The target is an AraC effector-binding domain-containing protein from Actinomycetota: MQDYEVHEESRIAQVTAVVRSTLAVEEIGPWLKKSYGDIDRVLSERQAGPTGPPFARYRMLGGGRFEIEAGFPTTSPIDPVGDVGPSELPGGQVAVTVHVGPYDAMEPAYKALETWVNEHGGKVGDPWEVYFSDPSTDPAGWRTEIVQPFRPAEPELPAGDGR

The starting binder is a nanobody, numbered sequentially along its chain: QVQLVESGGGVVQTGDSLMLSCTVSGHISKRGALGWFRQTPRKQREFVAAIFVSGGSTIYGNSVKGRFTVSRDNAKNMVYLRMNSLKPEDTAVYFCAVDPWVLPSSTPVKNYLYWGQGTQVTVSS

Structure prediction before any mutation:
């Protein structure tokens, strides 16, 4: 059983190159694989990065559907080509945890993250996953960083406010 | 888009060797993998072998380990499967496949998005 430590970070906004889609959960894996191949090709041709590992940002829509933004960090914004365009991961306060192993076993990591965020404030915006993989190593040891923007709780002000 | 065409199948006898080739058209990321699978009419598709594009690491199914070798010619965008010491149990349609970007997953077949049409290998007693 994997224990999840959650910690807080301050992040600077990160320029990215992405593709977007609205998908059912079972469509996500194949779509990510195709998308990363396409974006990697575009970035290689332009010598524009990537400057870090691939990521996917998720917005839940209900009914098992998600809006997904998948891509890579880049040094500077790229010009659009086909479905690939520039975007940005937001800066600010984030809660972070790391999952080791298959990405289809990450539900406990998200539960730990949600618990921590609720204890320290509230969610702000959509989470993203960063995929660290190394073809020369055992996939069972590969890491996924999960990042949730949040707003820290503010001290409660004294006063019964009718406002 | 990736297209795959297998060749080199045929009828051989127990103990023979055979080499399959797969021509890969299109871009394959350094994070991808190239695999071989096989299938008989009554069974699910079985993983045979794979080679990672970056680093060239290989993995093999238990039933072929020590007998089969997967290799790649990057310049020609070709993947090969050298099959030694063939047995009647190796009789199958062999498929070349591409995983365009390796991600952590528990099911090897679901990782591969592009498939060839297959080439028949028949091993006689």
């Amino acid at each position: 059983m994997q224990d999840y430590e959650v910690h807080e970070e301050s992040r600077i906004a990160q320029v990215t190159a992405v593709v977007r889609s609205t998908l059912a959960v079972e469509e996500i894996g194949p779509w990510l694989k195709k998308s990363y191949g396409d974006i990697d090709r575009v970035l290689s041709e332009r010598q524009a990065g990537p400057t870090g590992p691939p990521f996917a940002r998720y917005r839940m829509l209900g009914g098992g559907r998600f809006e997904i933004e998948a891509g890579f960090p880049t040094t500077s914004p790229i010009d659009p080509v086909g479905d690939v365009g520039p975007s940005e991961l937001p800066g600010g306060q984030v809660a972070v945890t790391v999952h080791v192993g298959p990405y289809d076993a990450m539900e406990p990591a998200y539960k730990a993250l949600e618990t921590w965020v609720n204890e320290h404030g509230g969610k702000v915006g959509d989470p993203w996953e960063v995929y660290f993989s190394d073809p020369s190593t055992d996939p069972a040891g590969w890491r996924t960083e999960i990042v949730q923007p949040f707003r820290p709780a503010e001290p409660e002000l004294p006063a019964g406010d009718g406002r | 888009q990736v297209q795959l065409v297998e060749s080199g199948g045929g009828v051989v006898q127990t103990g023979d060797s055979l080499m399959l080739s797969c021509t890969v058209s299109g871009h394959i990321s350094k994070r991808g993998a190239l695999g071989w699978f096989r299938q008989t009419p009554r069974k699910q598709r079985e993983f045979v072998a794979a080679i990672f594009v970056s680093g060239g690491s290989t993995i093999y199914g238990n039933s072929v380990k020590g007998r089969f070798t997967v290799s790649r010619d990057n310049a020609k965008n070709m993947v090969y499967l050298r099959m030694n010491s063939l047995k009647p149990e190796d009789t199958a349609v062999y498929f070349c496949a591409v995983d365009p970007w390796v991600l952590p997953s528990s099911t090897p077949v679901k990782n591969y998005l592009y498939w060839g049409q297959g080439t028949q290998v028949t091993v006689s007693s």

Every structure and outcome here comes from comparing computed predictions, and none is measured.

## Positions 104 and 111

The first variant puts glycine in place of Pro104 and aspartate in place of Asn111, both in the binder's CDR3 loop. Pro104 rests against the target's Pro102, Tyr103 and Trp142, and Asn111 against its Lys33. Is predicted binding enhanced? Yes, and this variant becomes the template, the best design so far, on which further changes are made.

Gly104 only grazes the target, while Asp111 stays against target Lys33, and binder His27 gains a hydrogen bond to target Asp40. A more flexible loop or a negative charge near the lysine could account for the gain.

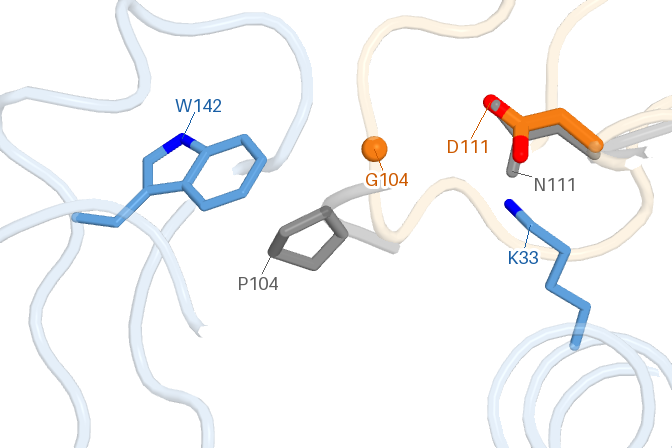
Glycine in place of Pro104 and aspartate in place of Asn111 near target Lys33 and Trp142, with the old binder overlaid on the new pose, old side chains gray, new ones orange and target residues blue. Only one of the repeated predictions is pictured each time, with dashes for its possible hydrogen bonds; the text counts only contacts that most of the models share.

## Position 52

In CDR2, Phe52 leans on target Ser136. Leucine in place of Phe52: keep or toss? Keep; predicted binding improves, and Leu52 joins the template.

The leucine touches both Pro135 and Ser136 of the target. Its smaller, branched side chain may settle against this loop more easily than a flat ring.

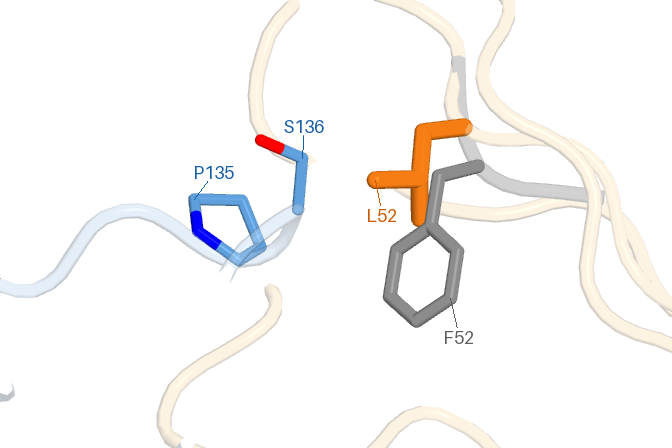
Leucine in place of Phe52, beside target Pro135 and Ser136.

## Position 30

Assume arginine goes in place of Lys30, a CDR1 residue with no lasting target contact. Is binding predicted to drop? Yes, sharply, so the template stands.

The binder can no longer be placed reliably on the target. The charge is unchanged and there is no steady interaction to lose, so the contacts leave this result unexplained.

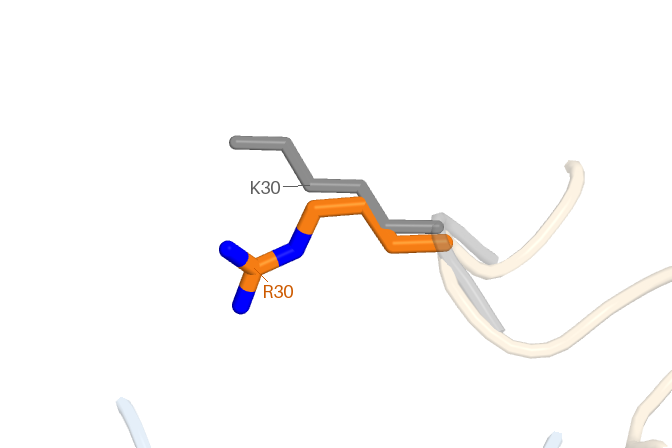
Arginine in place of Lys30, with no target residue near enough to show.

## Positions 103 and 114

This variant has glycine in place of Leu103 and isoleucine in place of Tyr114, both in CDR3. Leu103 nestles against target Leu32, Lys33 and Tyr36, and its backbone hydrogen-bonds to target Tyr103. Tyr114 just brushes target Lys34. Is predicted binding enhanced? No, it is greatly diminished, and both changes are dropped.

No dependable arrangement of the complex emerges. Losing leucine's hydrophobic side chain is the likelier cause, although the two changes are not separated.

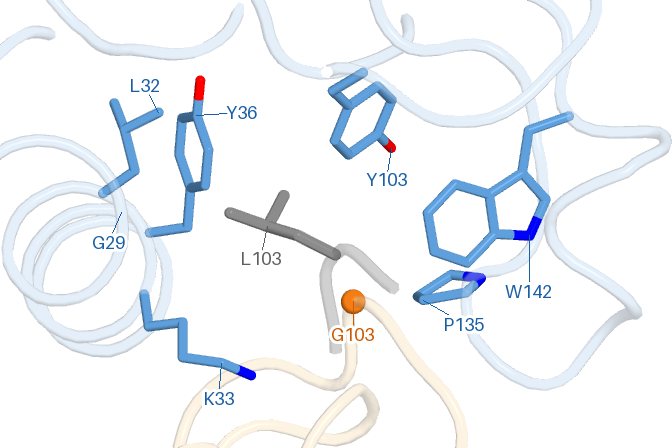
Glycine in place of Leu103, among target residues including Leu32, Lys33, Tyr36 and Tyr103.

## Positions 101 and 102

In CDR3, Trp101 lies against target Lys33, Tyr36, Asp40, Pro54 and Phe72, with a hydrogen bond from its backbone to that lysine. Val102 touches target Pro135. Histidine in place of Trp101 and methionine in place of Val102: keep or toss? Toss; predicted binding worsens greatly.

The binder's position becomes uncertain. A smaller, more polar ring probably covers this largely hydrophobic patch poorly, though the longer methionine may also interfere.

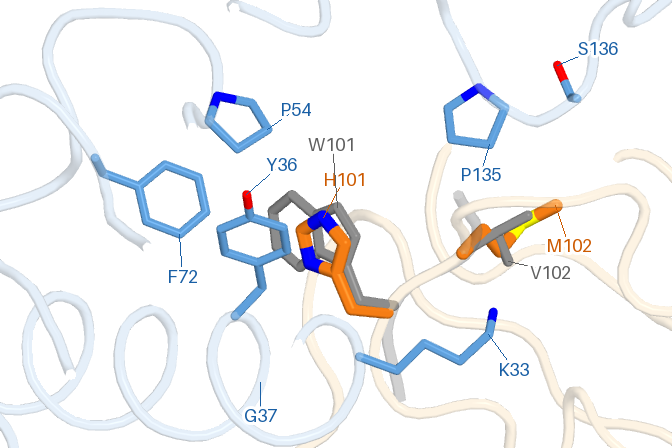
Histidine in place of Trp101 and methionine in place of Val102, near target Tyr36, Pro54, Phe72 and Pro135.

## Position 113

Suppose tyrosine goes in place of Leu113, which sits in CDR3 against target Lys33 and Lys34. Is binding predicted to drop? Yes, steeply, and the template keeps its leucine.

There is no trustworthy complex to inspect. A long, rigid aromatic side chain may fit less well than leucine along the two lysines of this target helix.

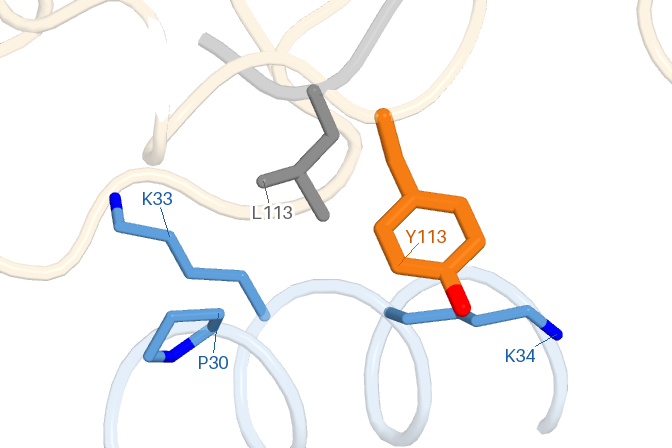
Tyrosine in place of Leu113, beside target Pro30, Lys33 and Lys34.

## Valine at 103

Next comes valine in place of Leu103, the binder residue touching target Leu32, Lys33 and Tyr36. Does this enhance predicted binding? No, it diminishes it severely, so leucine stays.

The prediction fails to settle on a convincing placement. Valine is hydrophobic too, but it is shorter and branches closer to the backbone, which suggests that reach and shape matter here.

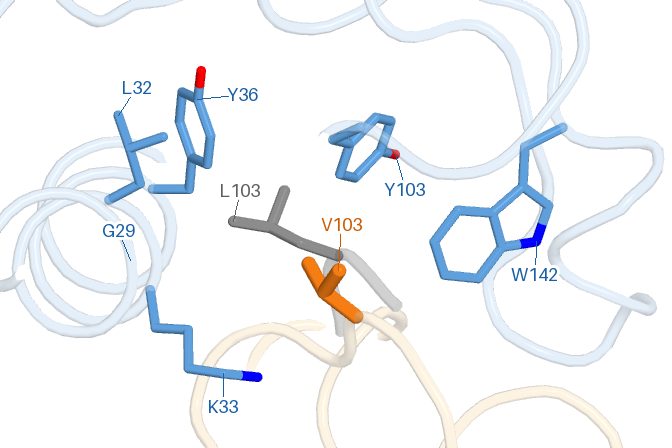
Valine in place of Leu103, with target Leu32, Lys33, Tyr36, Tyr103 and Trp142 nearby.

## Positions 111 and 113

Binder Asp111 touches target Lys33, and binder Leu113 touches both that lysine and target Lys34. Serine in place of Asp111 and phenylalanine in place of Leu113: keep or toss? Toss; modelled binding worsens.

Ser111 still meets target Lys33, but Phe113 leaves it and lies against target Pro30 and Lys34. Binder Pro100 also loses touch with Lys33. Less packing and less negative charge around that lysine could each contribute.

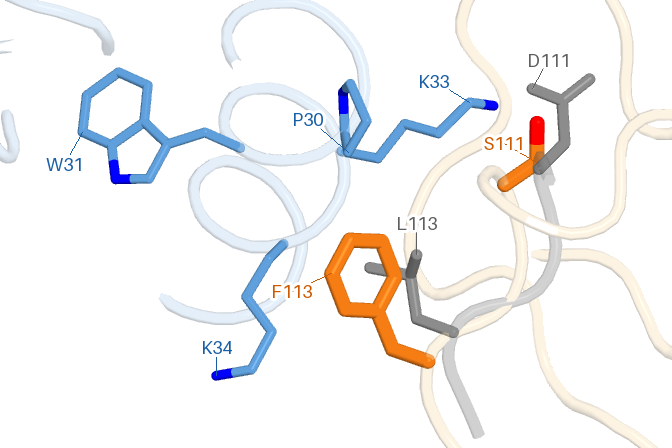
Phenylalanine in place of Leu113 and serine in place of Asp111, with target Pro30, Trp31, Lys33 and Lys34.

## Positions 57 and 99

Assume tyrosine goes in place of Ser57 and phenylalanine in place of Asp99. Ser57, in CDR2, skims target Ser136, while Asp99, in CDR3, forms a salt bridge with target Lys33. Is binding predicted to drop? Yes, by a wide margin, and neither change is kept.

The modelled complex is too uncertain to read. Phenylalanine cannot form the salt bridge, which makes it the natural suspect, but the tyrosine may share the blame.

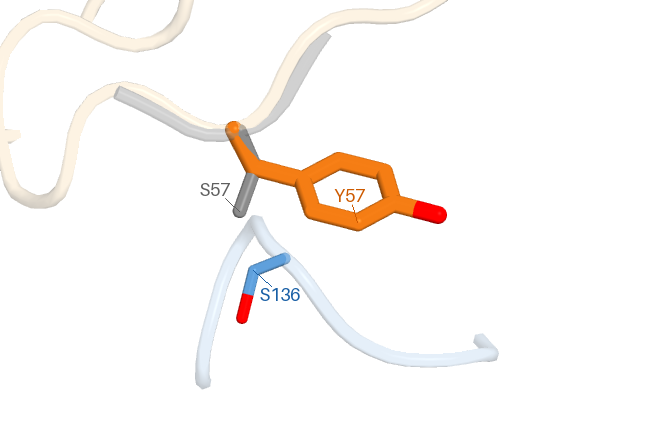
Tyrosine in place of Ser57 near target Ser136, with the variant overlaid on the earlier design's pose.

## Phenylalanine at 103

Phenylalanine in place of Leu103 enlarges the binder side chain that meets target Leu32, Lys33 and Tyr36. Is predicted binding enhanced? No, it is much diminished, and the template is unchanged.

Again the binder finds no reliable seat. With bulky Trp101 nearby in the same binder loop, there may be too little room for another ring.

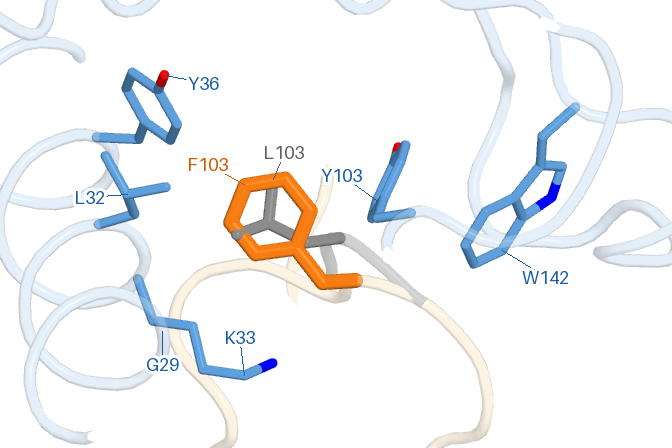
Phenylalanine in place of Leu103, near target Leu32, Lys33, Tyr36, Tyr103 and Trp142.

## Position 31

In CDR1, Arg31 hydrogen-bonds to the backbone of target Ser133 and rests on target Pro135. Asparagine in place of Arg31: keep or toss? Keep; predicted binding improves, and Asn31 enters the template.

Asparagine retains the proline contact but gives up the hydrogen bond. Elsewhere, binder Leu103 trades its hydrogen bond with target Tyr103 for packing against it. These contacts do not clearly explain the gain, though a short, neutral side chain may be easier to accommodate.

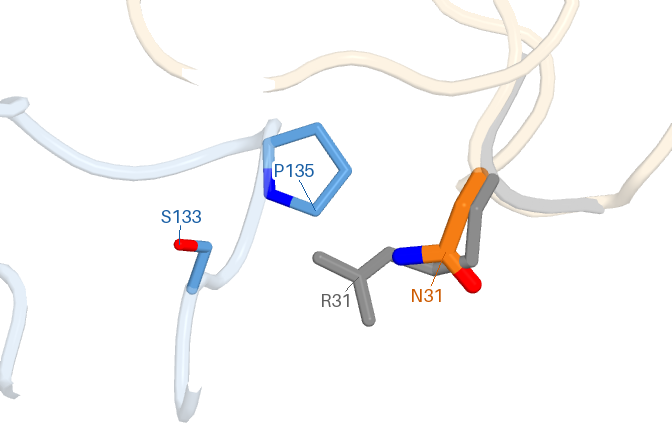
Asparagine in place of Arg31, beside target Ser133 and Pro135.

## Position 114

Suppose aspartate goes in place of Tyr114, a binder residue in glancing contact with target Lys34 and Asp38. Is binding predicted to drop? No, it stays about level, and the template keeps tyrosine.

Asp114 makes no consistent contact. Binder Leu52 and Ser54 gain some packing, while His27 loses its hydrogen bond to target Asp40. Position 114 appears to be peripheral.

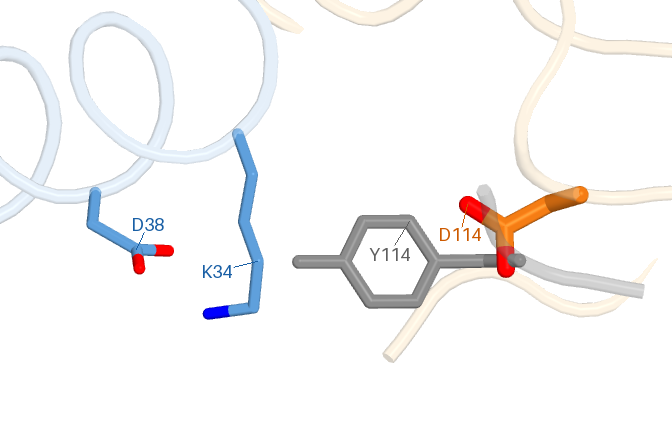
Aspartate in place of Tyr114, with target Lys34 and Asp38.

## Positions 100 and 101

This variant has glutamine in place of Pro100 and tyrosine in place of Trp101. The proline touches target Lys33, and the tryptophan spans target Lys33, Tyr36, Asp40, Pro54 and Phe72. Is predicted binding enhanced? No, it is diminished, so both are set aside.

Gln100 meets target Gly37 instead. Tyr101 keeps the backbone hydrogen bond and the contacts with target Tyr36, Pro54 and Phe72, but no longer lies against Lys33 or Asp40. Tyrosine seems only a partial substitute, and losing proline may also loosen the loop.

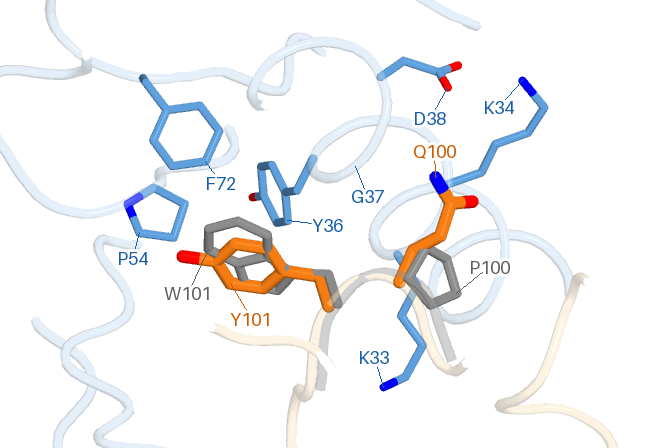
Tyrosine in place of Trp101 and glutamine in place of Pro100, near target Lys33, Tyr36, Gly37, Pro54 and Phe72.

## Positions 101 and 103

Binder Trp101 and Leu103 share target Lys33 and Tyr36. The first also reaches target Asp40, Pro54 and Phe72, and the second target Leu32 and Tyr103. Valine in place of Trp101 and tyrosine in place of Leu103: keep or toss? Toss; computed binding worsens.

The binder shifts. Its new tyrosine adds target Gly29 and Tyr131, but Val101 misses target Pro54, and binder residues 99 to 101 lose their packing against target Lys33. Valine may make room for the ring, at the cost of a looser hold on the helix.

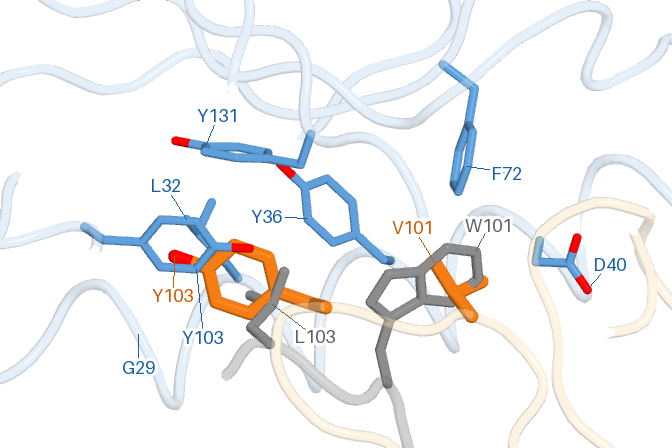
Tyrosine in place of Leu103 and valine in place of Trp101, near target Leu32, Tyr36, Phe72, Tyr103 and Tyr131.

## Positions 27 and 111

Assume arginine goes in place of His27 and glutamate in place of Asp111. His27, in CDR1, hydrogen-bonds to target Asp40 and leans on target Arg41, while Asp111 touches target Lys33. Is binding predicted to drop? Yes, and the template stays as it is.

Arg27 forms a salt bridge with target Asp40 and a hydrogen bond to Ser44, but leaves Arg41. Glu111 gains a salt bridge with target Lys33. The contacts alone do not explain the decline; perhaps these bridges fail to repay the cost of immobilizing longer side chains.

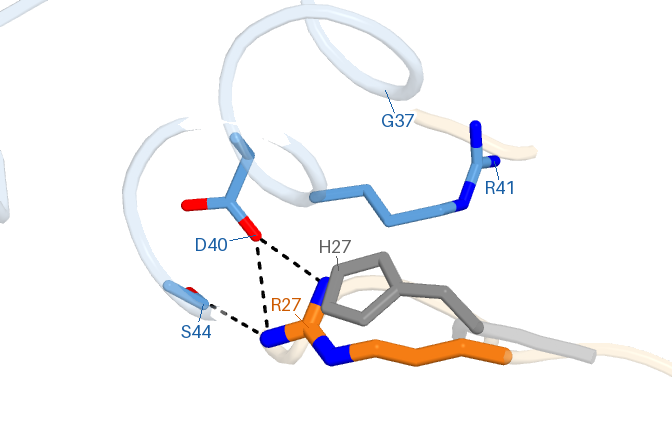
Arginine in place of His27, with target Gly37, Asp40, Arg41 and Ser44.

## Positions 30 and 110

Arginine in place of Lys30 returns, now with glutamate in place of Lys110. Lys30 has no stable partner, and Lys110, in CDR3, only grazes target Pro30. Is predicted binding enhanced? Yes, greatly, and both changes join the template.

Arg30 engages target Asp40 through a salt bridge and a backbone hydrogen bond, hydrogen-bonds to target Ser44 and lies against target Pro50. Glu110 has no steady contact. Binder Ser57 also gains a hydrogen bond to the backbone of target Pro135.

The arginine's network looks valuable, yet the same change fares badly alone on the earlier template. Asn31 and Glu110 are the differences, and each removes a positive charge. Either or both may allow Arg30 to settle here.

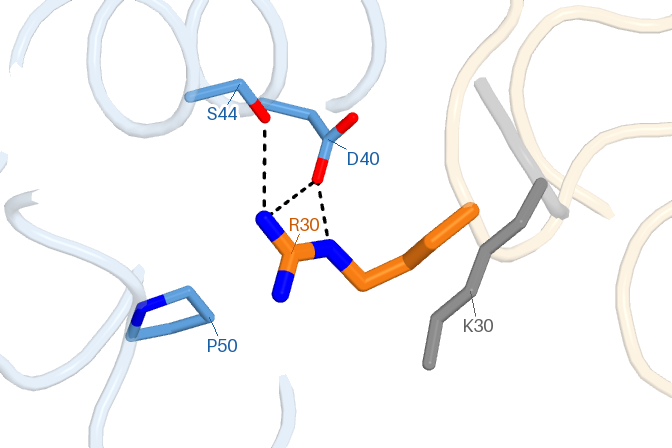
Arginine in place of Lys30, beside target Asp40, Ser44 and Pro50.

## Position 57

Binder Ser57 now hydrogen-bonds to the backbone of target Pro135. Tryptophan in place of Ser57: keep or toss? Either. Predicted binding is essentially unaffected, and the template retains serine.

Trp57 loses that bond but spreads over target Ser136, Thr137, Asp138 and Pro139. Meanwhile, binder Arg30 loses its interactions with target Asp40, so gains in one place may cancel losses in another.

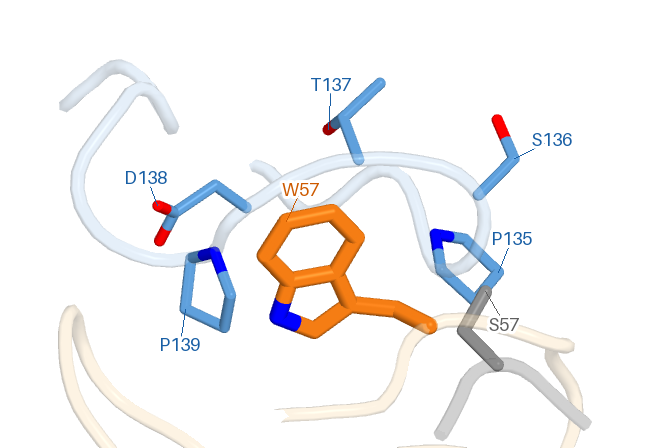
Tryptophan in place of Ser57, along target residues Pro135 to Pro139.

## Positions 104 and 111 again

Suppose proline goes in place of Gly104 and asparagine in place of Asp111, restoring the binder's starting residues. Gly104 now shares a backbone-to-backbone hydrogen bond with target Ala140, and Asp111 touches target Lys33. Is binding predicted to drop? Yes, heavily, so glycine and aspartate remain.

Pro104 meets target Tyr103 and Trp142 but lacks the bond to Ala140, while Asn111 still touches target Lys33. Binder His27 and Arg30 lose some contact with target Asp40. A stiffer loop, the missing charge or both could be responsible.

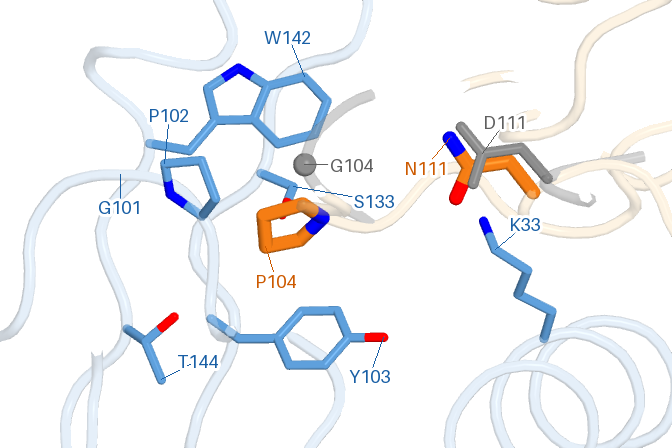
Proline in place of Gly104 and asparagine in place of Asp111, near target Lys33, Pro102, Tyr103 and Trp142.

## What the predictions favor

The best design overall is: QVQLVESGGGVVQTGDSLMLSCTVSGHISRNGALGWFRQTPRKQREFVAAILVSGGSTIYGNSVKGRFTVSRDNAKNMVYLRMNSLKPEDTAVYFCAVDPWVLGSSTPVEDYLYWGQGTQVTVSS

It carries Arg30, Asn31, Leu52, Gly104, Glu110 and Asp111. Its interface is modelled with confidence, and it is predicted to bind far better than the starting nanobody.

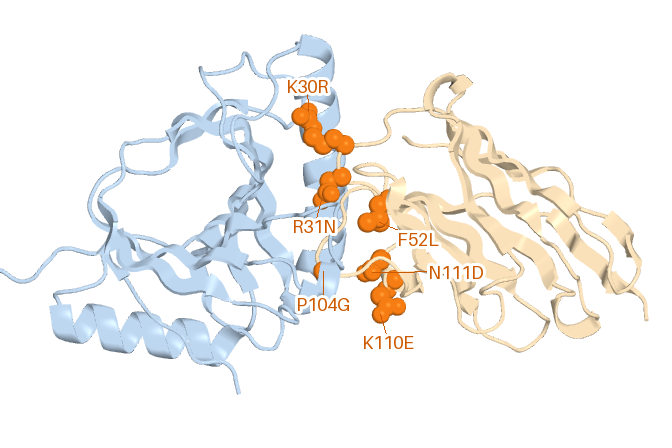
The whole final complex, with the target pale blue, the binder pale orange and side chains that differ from the start as orange spheres.

The predictions favor a hydrophobic core in CDR3: a broad tryptophan at 101 against target Tyr36, Pro54 and Phe72, and a leucine at 103 against target Leu32, Tyr36, Tyr103 and Tyr131. Around target Lys33, they favor the binder's short acidic Asp99 and Asp111, with Pro100 and Leu113 supplying nonpolar contact. Glycine at 104 is preferred, though it is only tested together with Asp111.

In CDR1, they favor His27 and Arg30 as polar partners for target Asp40, with the arginine accompanied by Asn31 and Glu110. In CDR2, leucine is preferred to phenylalanine at 52, while 57 accepts serine or tryptophan.

They argue against shrinking binder Leu103 or making it aromatic, and against aromatic rings at 113. Variants that replace Trp101 or Asp99 also lose ground, although each carries a second change. Extra salt bridges or broader contact bring no assured predicted gain, especially when the existing hold on target Lys33 or Asp40 is disturbed.